# Redesigning a helical minibinder against a phage head closure protein

The surface at issue is a mixed one: β-strands that present greasy side chains beside charged ones, bordered by polar loops. It belongs to a phage head closure protein from Peribacillus, and the sequence used here may be only one domain of it. The binder is an 88-residue minibinder that covers this face mainly with its third and fourth helices and the loop between them. Every effect described below was read from a structure prediction model's score for the interface; the structures, too, were computed, and nothing was measured.

Target sequence: MNEFPHIVTIEKEGNIPDGVGGEYLGWLTFKEASDALVIPTTEGHKVFMEYDEEINSTMRVIHGEKKLRINDVIDQGGQNEILLVLCEK

Starting binder sequence: SEEEEVDEEEEEFIKDLIKKIVEYAAETQGEDKEEVEKALYAASGNPTFRKLLIEIAKLLKKDATEDIDEDDIASFLIRKLRRILEKQ

In the starting model, helix 3 of the binder laid L52, E55, I56 and L59 against the target's F48, with I56 also reaching L37 and L59 reaching I39 and K46. In the following loop, T65 hydrogen-bonded to P40 and I68 sat against I39 and P40. On helix 4, D72 hydrogen-bonded to H6, F76 lay against A36, L37 and F48, and three basic residues formed salt bridges: R79 with D35, K80 with D35 and E50, and K87 with E81. Each variant below was compared with the best sequence found up to that point, called the parent sequence.

1. The first mutation was L59→M, in helix 3 of the binder. L59 rested on the target's I39, K46 and F48, and methionine is a longer, more flexible nonpolar side chain. The interface with the target after L59→M was predicted to be less stable, so the starting design remained the parent sequence. M59 kept all three contacts and added L84, but the binder's K80 lost its salt bridges with D35 and E50. Those losses may account for the result, though the link to position 59 is unclear.

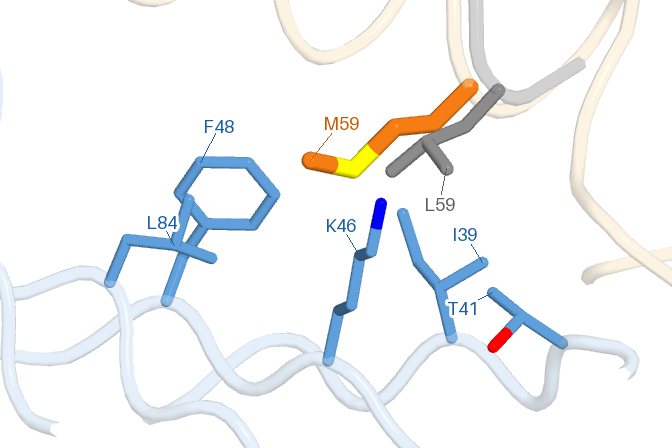
Close-up of L59→M in the binder, with the old side chain in gray, the new one in orange and the target's I39, T41, K46, F48 and L84 in blue. Each close-up shows one of several predicted models, with close polar atoms joined by dashes; the discussion ignores those that don't recur across predictions.

2. I73→A shortened a nonpolar side chain on helix 4 that lay against the target's L37. In the binder, this mutation was predicted to leave binding to the target about as it was, and it was not carried forward. A73 kept only a marginal contact with L37. The isoleucine's extra bulk probably contributed little here.

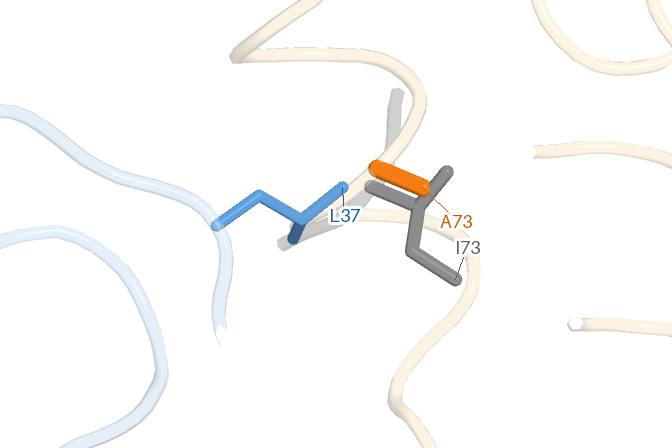
Close-up of I73→A in the binder, with the target's L37.

3. K80→L replaced a charged side chain on helix 4 with a nonpolar one. K80 formed salt bridges with the target's D35 and E50 and lay against I82. The K80→L variant looked like a better binder than the parent sequence, by prediction, and became the new parent. L80 itself made only slight contact with E3. Elsewhere, P47 now touched Q79, and the T48 side chain hydrogen-bonded to Q79 and to the backbone of Q76, while E55 lost F48, I56 lost L37 and D72 lost its packing against H6. The contacts do not clearly explain the gain.

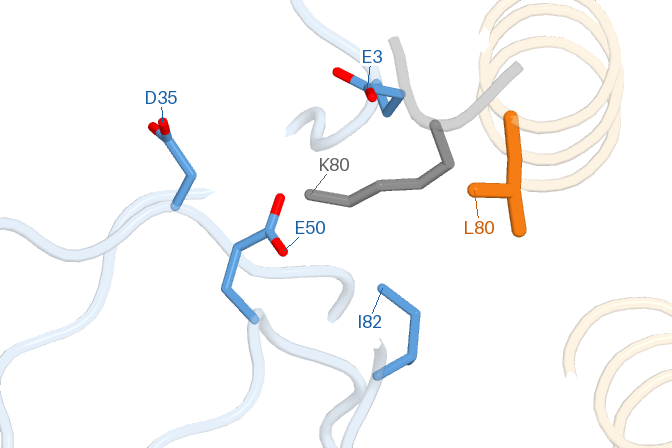
Close-up of K80→L in the binder, with the target's E3, D35, E50 and I82.

4. P47→S, near the start of helix 3, exchanged a nonpolar ring for a small polar side chain. P47 sat against the target's Q79. The mutation seemed to hurt predicted binding badly, and the parent sequence stood. S47 gained a hydrogen bond to the backbone of G77, and T65 gained one to the backbone of P40. Against that, K51 lost Q76 and D63 lost its backbone hydrogen bond with T42. The new polar contacts evidently did not make up for what was lost.

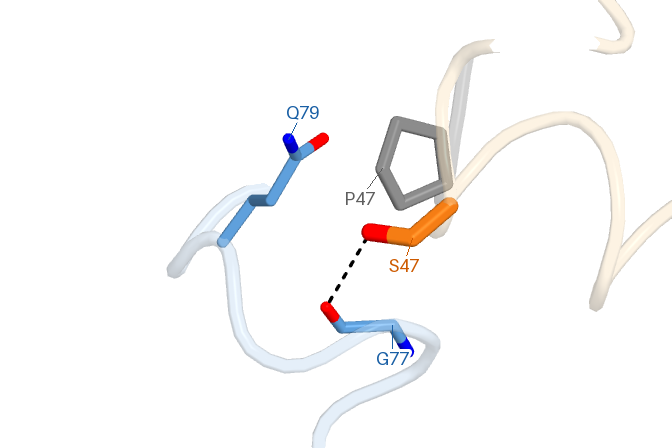
Close-up of P47→S in the binder, with the target's G77 and Q79.

5. F76→Y added a single hydroxyl to an aromatic ring on helix 4. In the parent sequence, F76 lay against the target's E3, F4 and L37. The mutation probably left the binder holding the target much less tightly, according to the model, and it was dropped. The predicted complex was too uncertain for its contacts to be read. One plausible reason is that the added polar group sits poorly in a largely nonpolar setting.

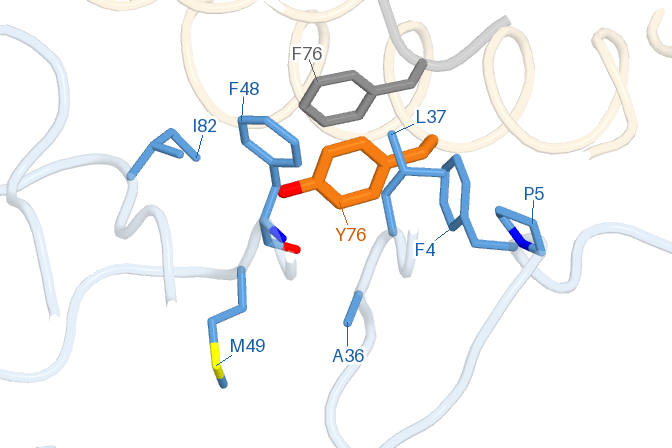
Close-up of F76→Y in the binder, with the target's F4, P5, A36, L37, F48, M49 and I82.

6. L59→F returned to helix 3, this time with a bulky aromatic. L59 now touched the target's I39, T41 and K46. The interface after L59→F was predicted to be far less stable, and the parent sequence was kept. F59 still met I39 and T41 but not K46, and the neighboring D63 lost its contact with T41, its backbone hydrogen bond with T42 and its salt bridge with K46. The larger ring may have been too big to fit without disturbing D63.

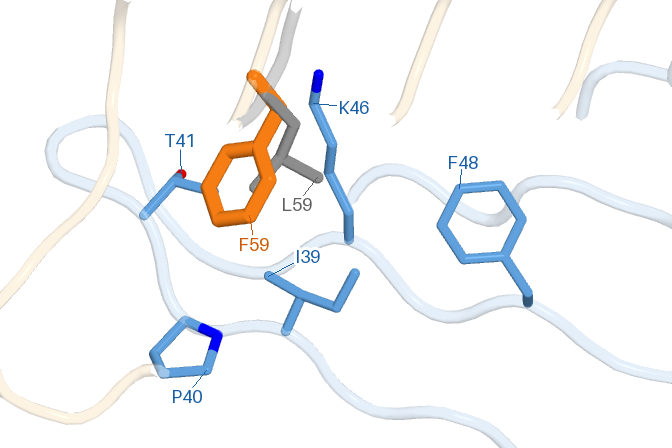
Close-up of L59→F in the binder, with the target's I39, P40, T41, K46 and F48.

7. R83→K kept the positive charge on helix 4 but changed the group that carries it. R83 formed salt bridges with the target's E3, E50 and E81. In the binder, this mutation was predicted to weaken binding to the target, so R83 stayed. K83 held only the E50 salt bridge, and the binder shifted on the target. E55 and I56 gained contacts, while P47 and T48 lost theirs with Q79 and Q76. Arginine's broader charged group may be better suited to serving several acidic residues at once.

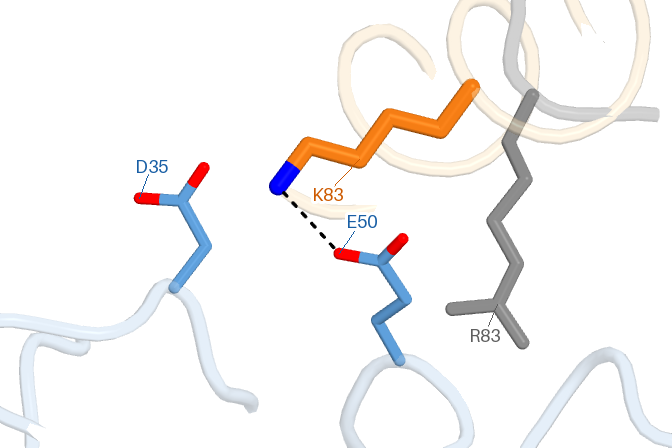
Close-up of R83→K, with the old binder laid onto the new pose and the target's D35 and E50 drawn.

8. D63→A removed an acidic side chain at the end of helix 3. D63 touched the target's T41, formed a salt bridge with K46 and made a backbone hydrogen bond with T42. The D63→A variant looked like a much worse binder than the parent sequence in the prediction, and it was rejected. A63 had no lasting contact with the target, and T65 let go of T41 and T42. New contacts from T48 and K51 did not compensate. Loss of the negative charge opposite K46 is a likely contributor.

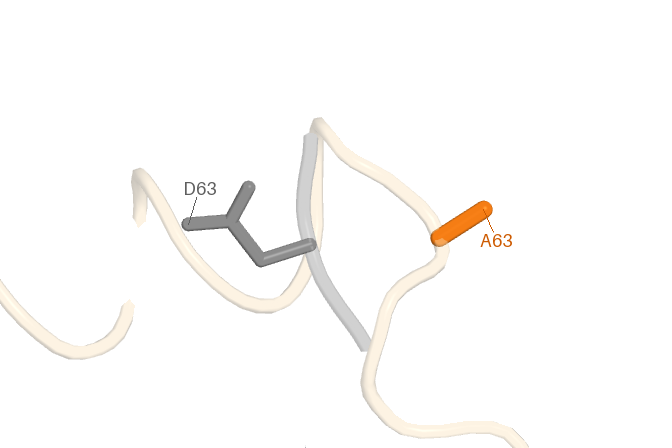
Close-up of D63→A, with the old binder laid onto the new pose and no target residue near enough to be drawn.

9. D67→W put a large aromatic into the loop between helices 3 and 4, where D67 only grazed the target's P40. The mutation seemed to hurt predicted binding, and the parent sequence was retained. W67 found no stable partner on the target, and T65 lost its contact with T42. The added bulk apparently bought no contact of its own.

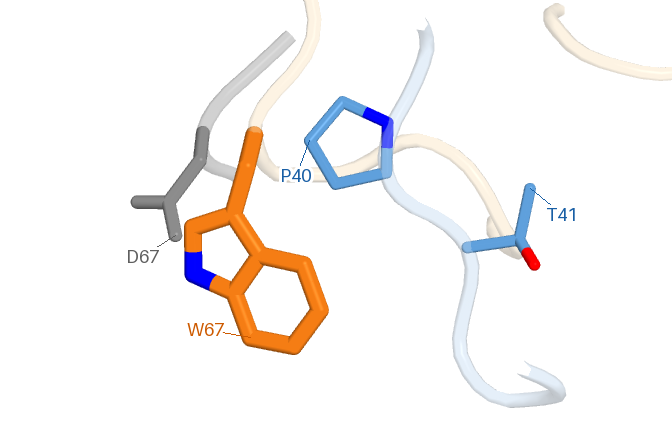
Close-up of D67→W in the binder, with the target's P40 and T41.

10. F76→A cut the same helix 4 ring, which lay against the target's E3, F4 and L37, down to a methyl group. By prediction, the mutation probably left the binder holding the target far less tightly, and F76 was kept. A76 had only light contact with E3, F4, P5 and L37. L80 moved onto F4 and E55 gained F48 and a salt bridge with K46, yet D63 lost its own salt bridge with K46. The missing aromatic bulk is the simplest explanation.

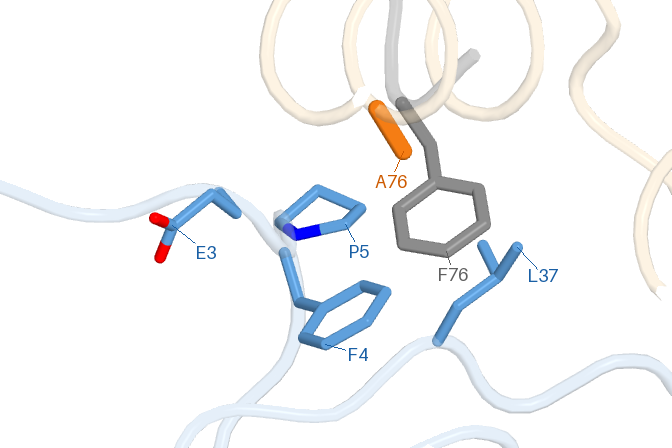
Close-up of F76→A in the binder, with the target's E3, F4, P5 and L37.

11. I56→R placed a long, charged side chain in the middle of helix 3, where I56 sat against the target's F48. The interface after I56→R was predicted to be much less stable, and the mutation was discarded. The model gave no placement reliable enough to list new contacts. A positive charge facing an aromatic, nonpolar patch is a plausible cause.

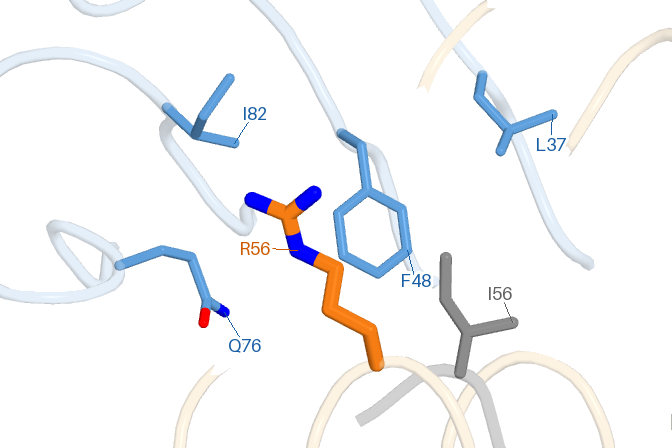
Close-up of I56→R in the binder, with the target's L37, F48, Q76 and I82.

12. E55→L exchanged a charged side chain on helix 3 for a nonpolar one. E55 lay against the target's L84. In the binder, the mutation was predicted to weaken binding to the target, and E55 remained. L55 turned to F48 instead, but K51 lost Q76, L59 lost I39 and D63 lost its salt bridge with K46. One more nonpolar contact apparently did not offset those losses.

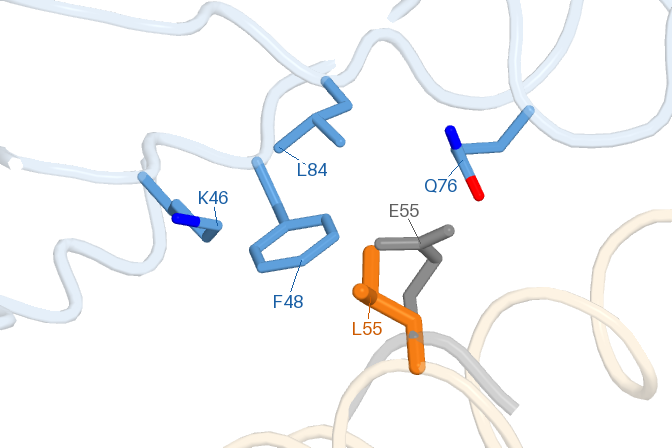
Close-up of E55→L in the binder, with the target's K46, F48, Q76 and L84.

13. L52→S replaced a nonpolar helix 3 side chain, set against the target's F48, Q76 and I82, with a small polar one. The L52→S variant looked neither better nor worse than the parent sequence by prediction, and it was not carried forward. S52 barely reached its three former partners. E55 and F76 both gained F48, and E55 gained a salt bridge with K46, while D63 lost its bonds to T42 and K46. These gains and losses may roughly cancel.

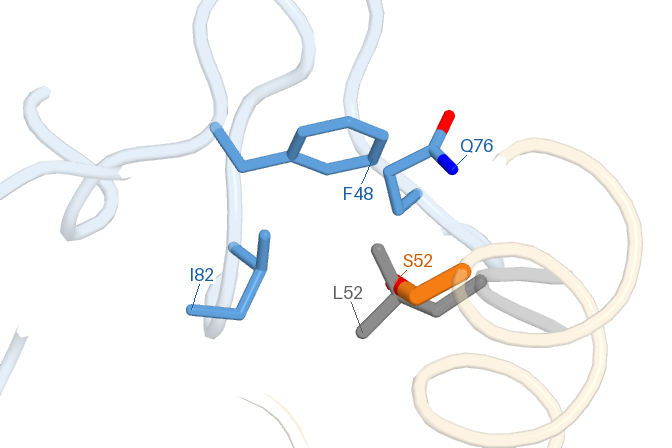
Close-up of L52→S in the binder, with the target's F48, Q76 and I82.

14. P47→I kept a nonpolar side chain at the start of helix 3, where P47 met the target's Q79. The mutation seemed to hurt predicted binding, and proline stayed. I47 held Q79 and added G77, and E55 gained F48 and a salt bridge with K46; K51 merely traded Q76 for G77. The contacts do not explain the decline.

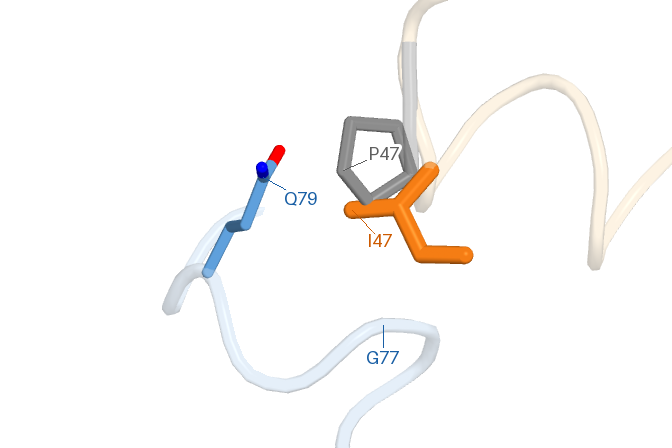
Close-up of P47→I in the binder, with the target's G77 and Q79.

15. L52→Q put a longer polar side chain where L52 lay against the target's F48, Q76 and I82. The model's verdict was that the mutation probably left the binder holding the target much less tightly, and L52 was kept. No trustworthy arrangement emerged from which to read contacts. Glutamine, unlike serine, may be too large to keep its polar group clear of the nonpolar surface.

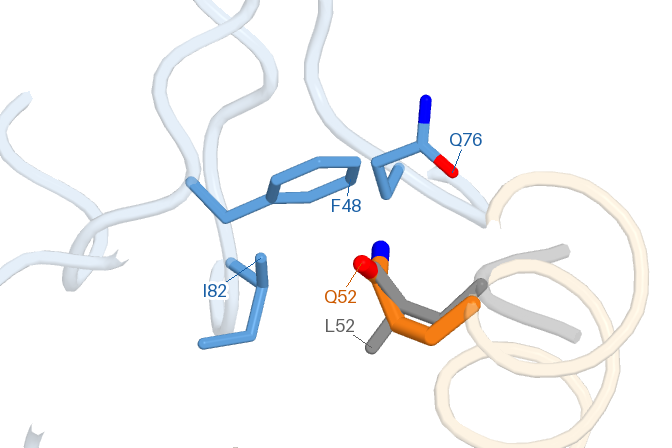
Close-up of L52→Q in the binder, with the target's F48, Q76 and I82.

16. D63→G removed the side chain altogether at the position that touched the target's T41, bridged to K46 and shared a backbone hydrogen bond with T42. The interface after D63→G was predicted to be far less stable, and D63 was retained. G63 had no steady contact with the target. T48 gained E81, E55 gained F48 and T65 gained I39, but other contacts to Q79, Q76 and T41 disappeared. As with alanine, the loss of negative charge near K46 is a likely factor.

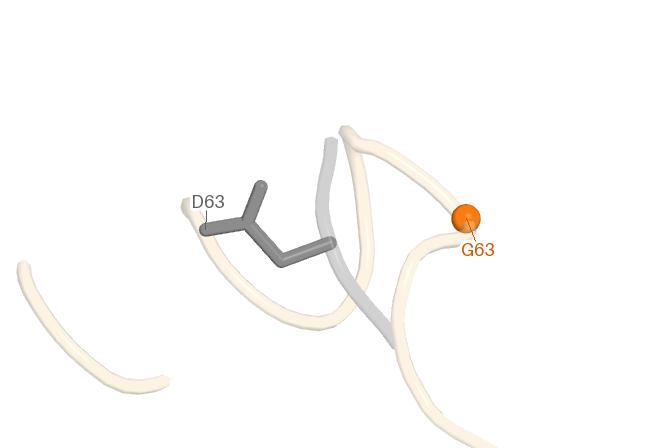
Close-up of D63→G, with the old binder laid onto the new pose and no target residue near enough to be drawn.

17. L59→I exchanged leucine for its isomer, equal in size and polarity but differently branched. L59 touched the target's I39, T41 and K46. In the binder, the mutation was predicted to strengthen binding to the target, and it was carried forward. I59 met I39, K46 and F48; T65 gained a hydrogen bond to the backbone of P40, D72 regained H6 and F76 gained F48. T48 lost its hydrogen bond to Q79, and R83 its salt bridge with E81. The altered shape may simply suit this patch better.

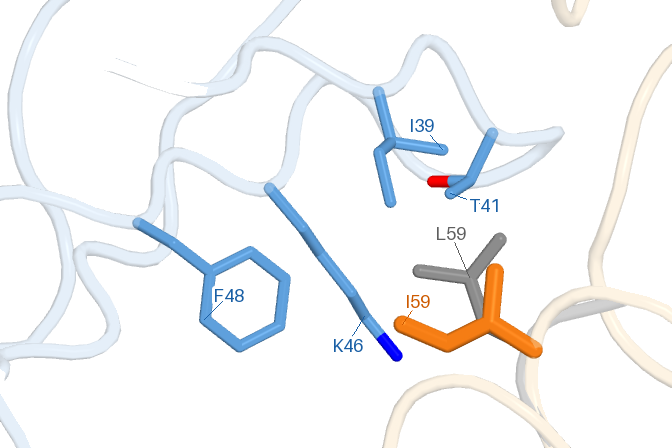
Close-up of L59→I in the binder, with the target's I39, T41, K46 and F48.

The best sequence of the run therefore carried K80→L/L59→I, and its interface was predicted to be far better than the starting design's.

Final binder sequence: SEEEEVDEEEEEFIKDLIKKIVEYAAETQGEDKEEVEKALYAASGNPTFRKLLIEIAKILKKDATEDIDEDDIASFLIRLLRRILEKQ

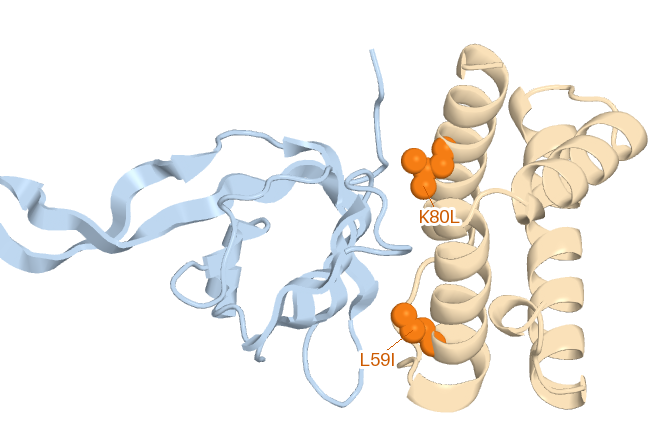
The whole final complex, with the target in pale blue, the binder in pale orange and the side chains that differ from the start as orange spheres.

What this target wants, as far as the predictions go, is a nonpolar core framed by well-placed charge. The core is formed by the binder's I56, I59 and F76 against the target's L37, I39 and F48. Position 76 favors phenylalanine, since both tyrosine and alanine were predicted to be much worse. Position 59 favors a compact, branched aliphatic: isoleucine scored above leucine, while methionine and phenylalanine each fell below it. Position 56 should stay free of positive charge.

Around that core, D63 appears to need its acid, facing K46 and the T41–T42 loop, and R83 is favored over lysine beside the target's acidic residues. Charge is not always worth keeping, however: leucine was preferred to lysine at position 80, for reasons the contacts leave open, whereas E55 was better left as glutamate. P47 was favored over both serine and isoleucine, again without a clear explanation.

Some contacts seem to matter less. I73 could shrink to alanine, and L52 to serine, with little predicted change, though glutamine at 52 was strongly disfavored. T65, I68, D72 and K87 also touch the target in the final model, but they were never mutated, so their importance is untested. The predictions advise against long polar or charged side chains facing F48, extra bulk at position 59, and a large aromatic in the loop at position 67.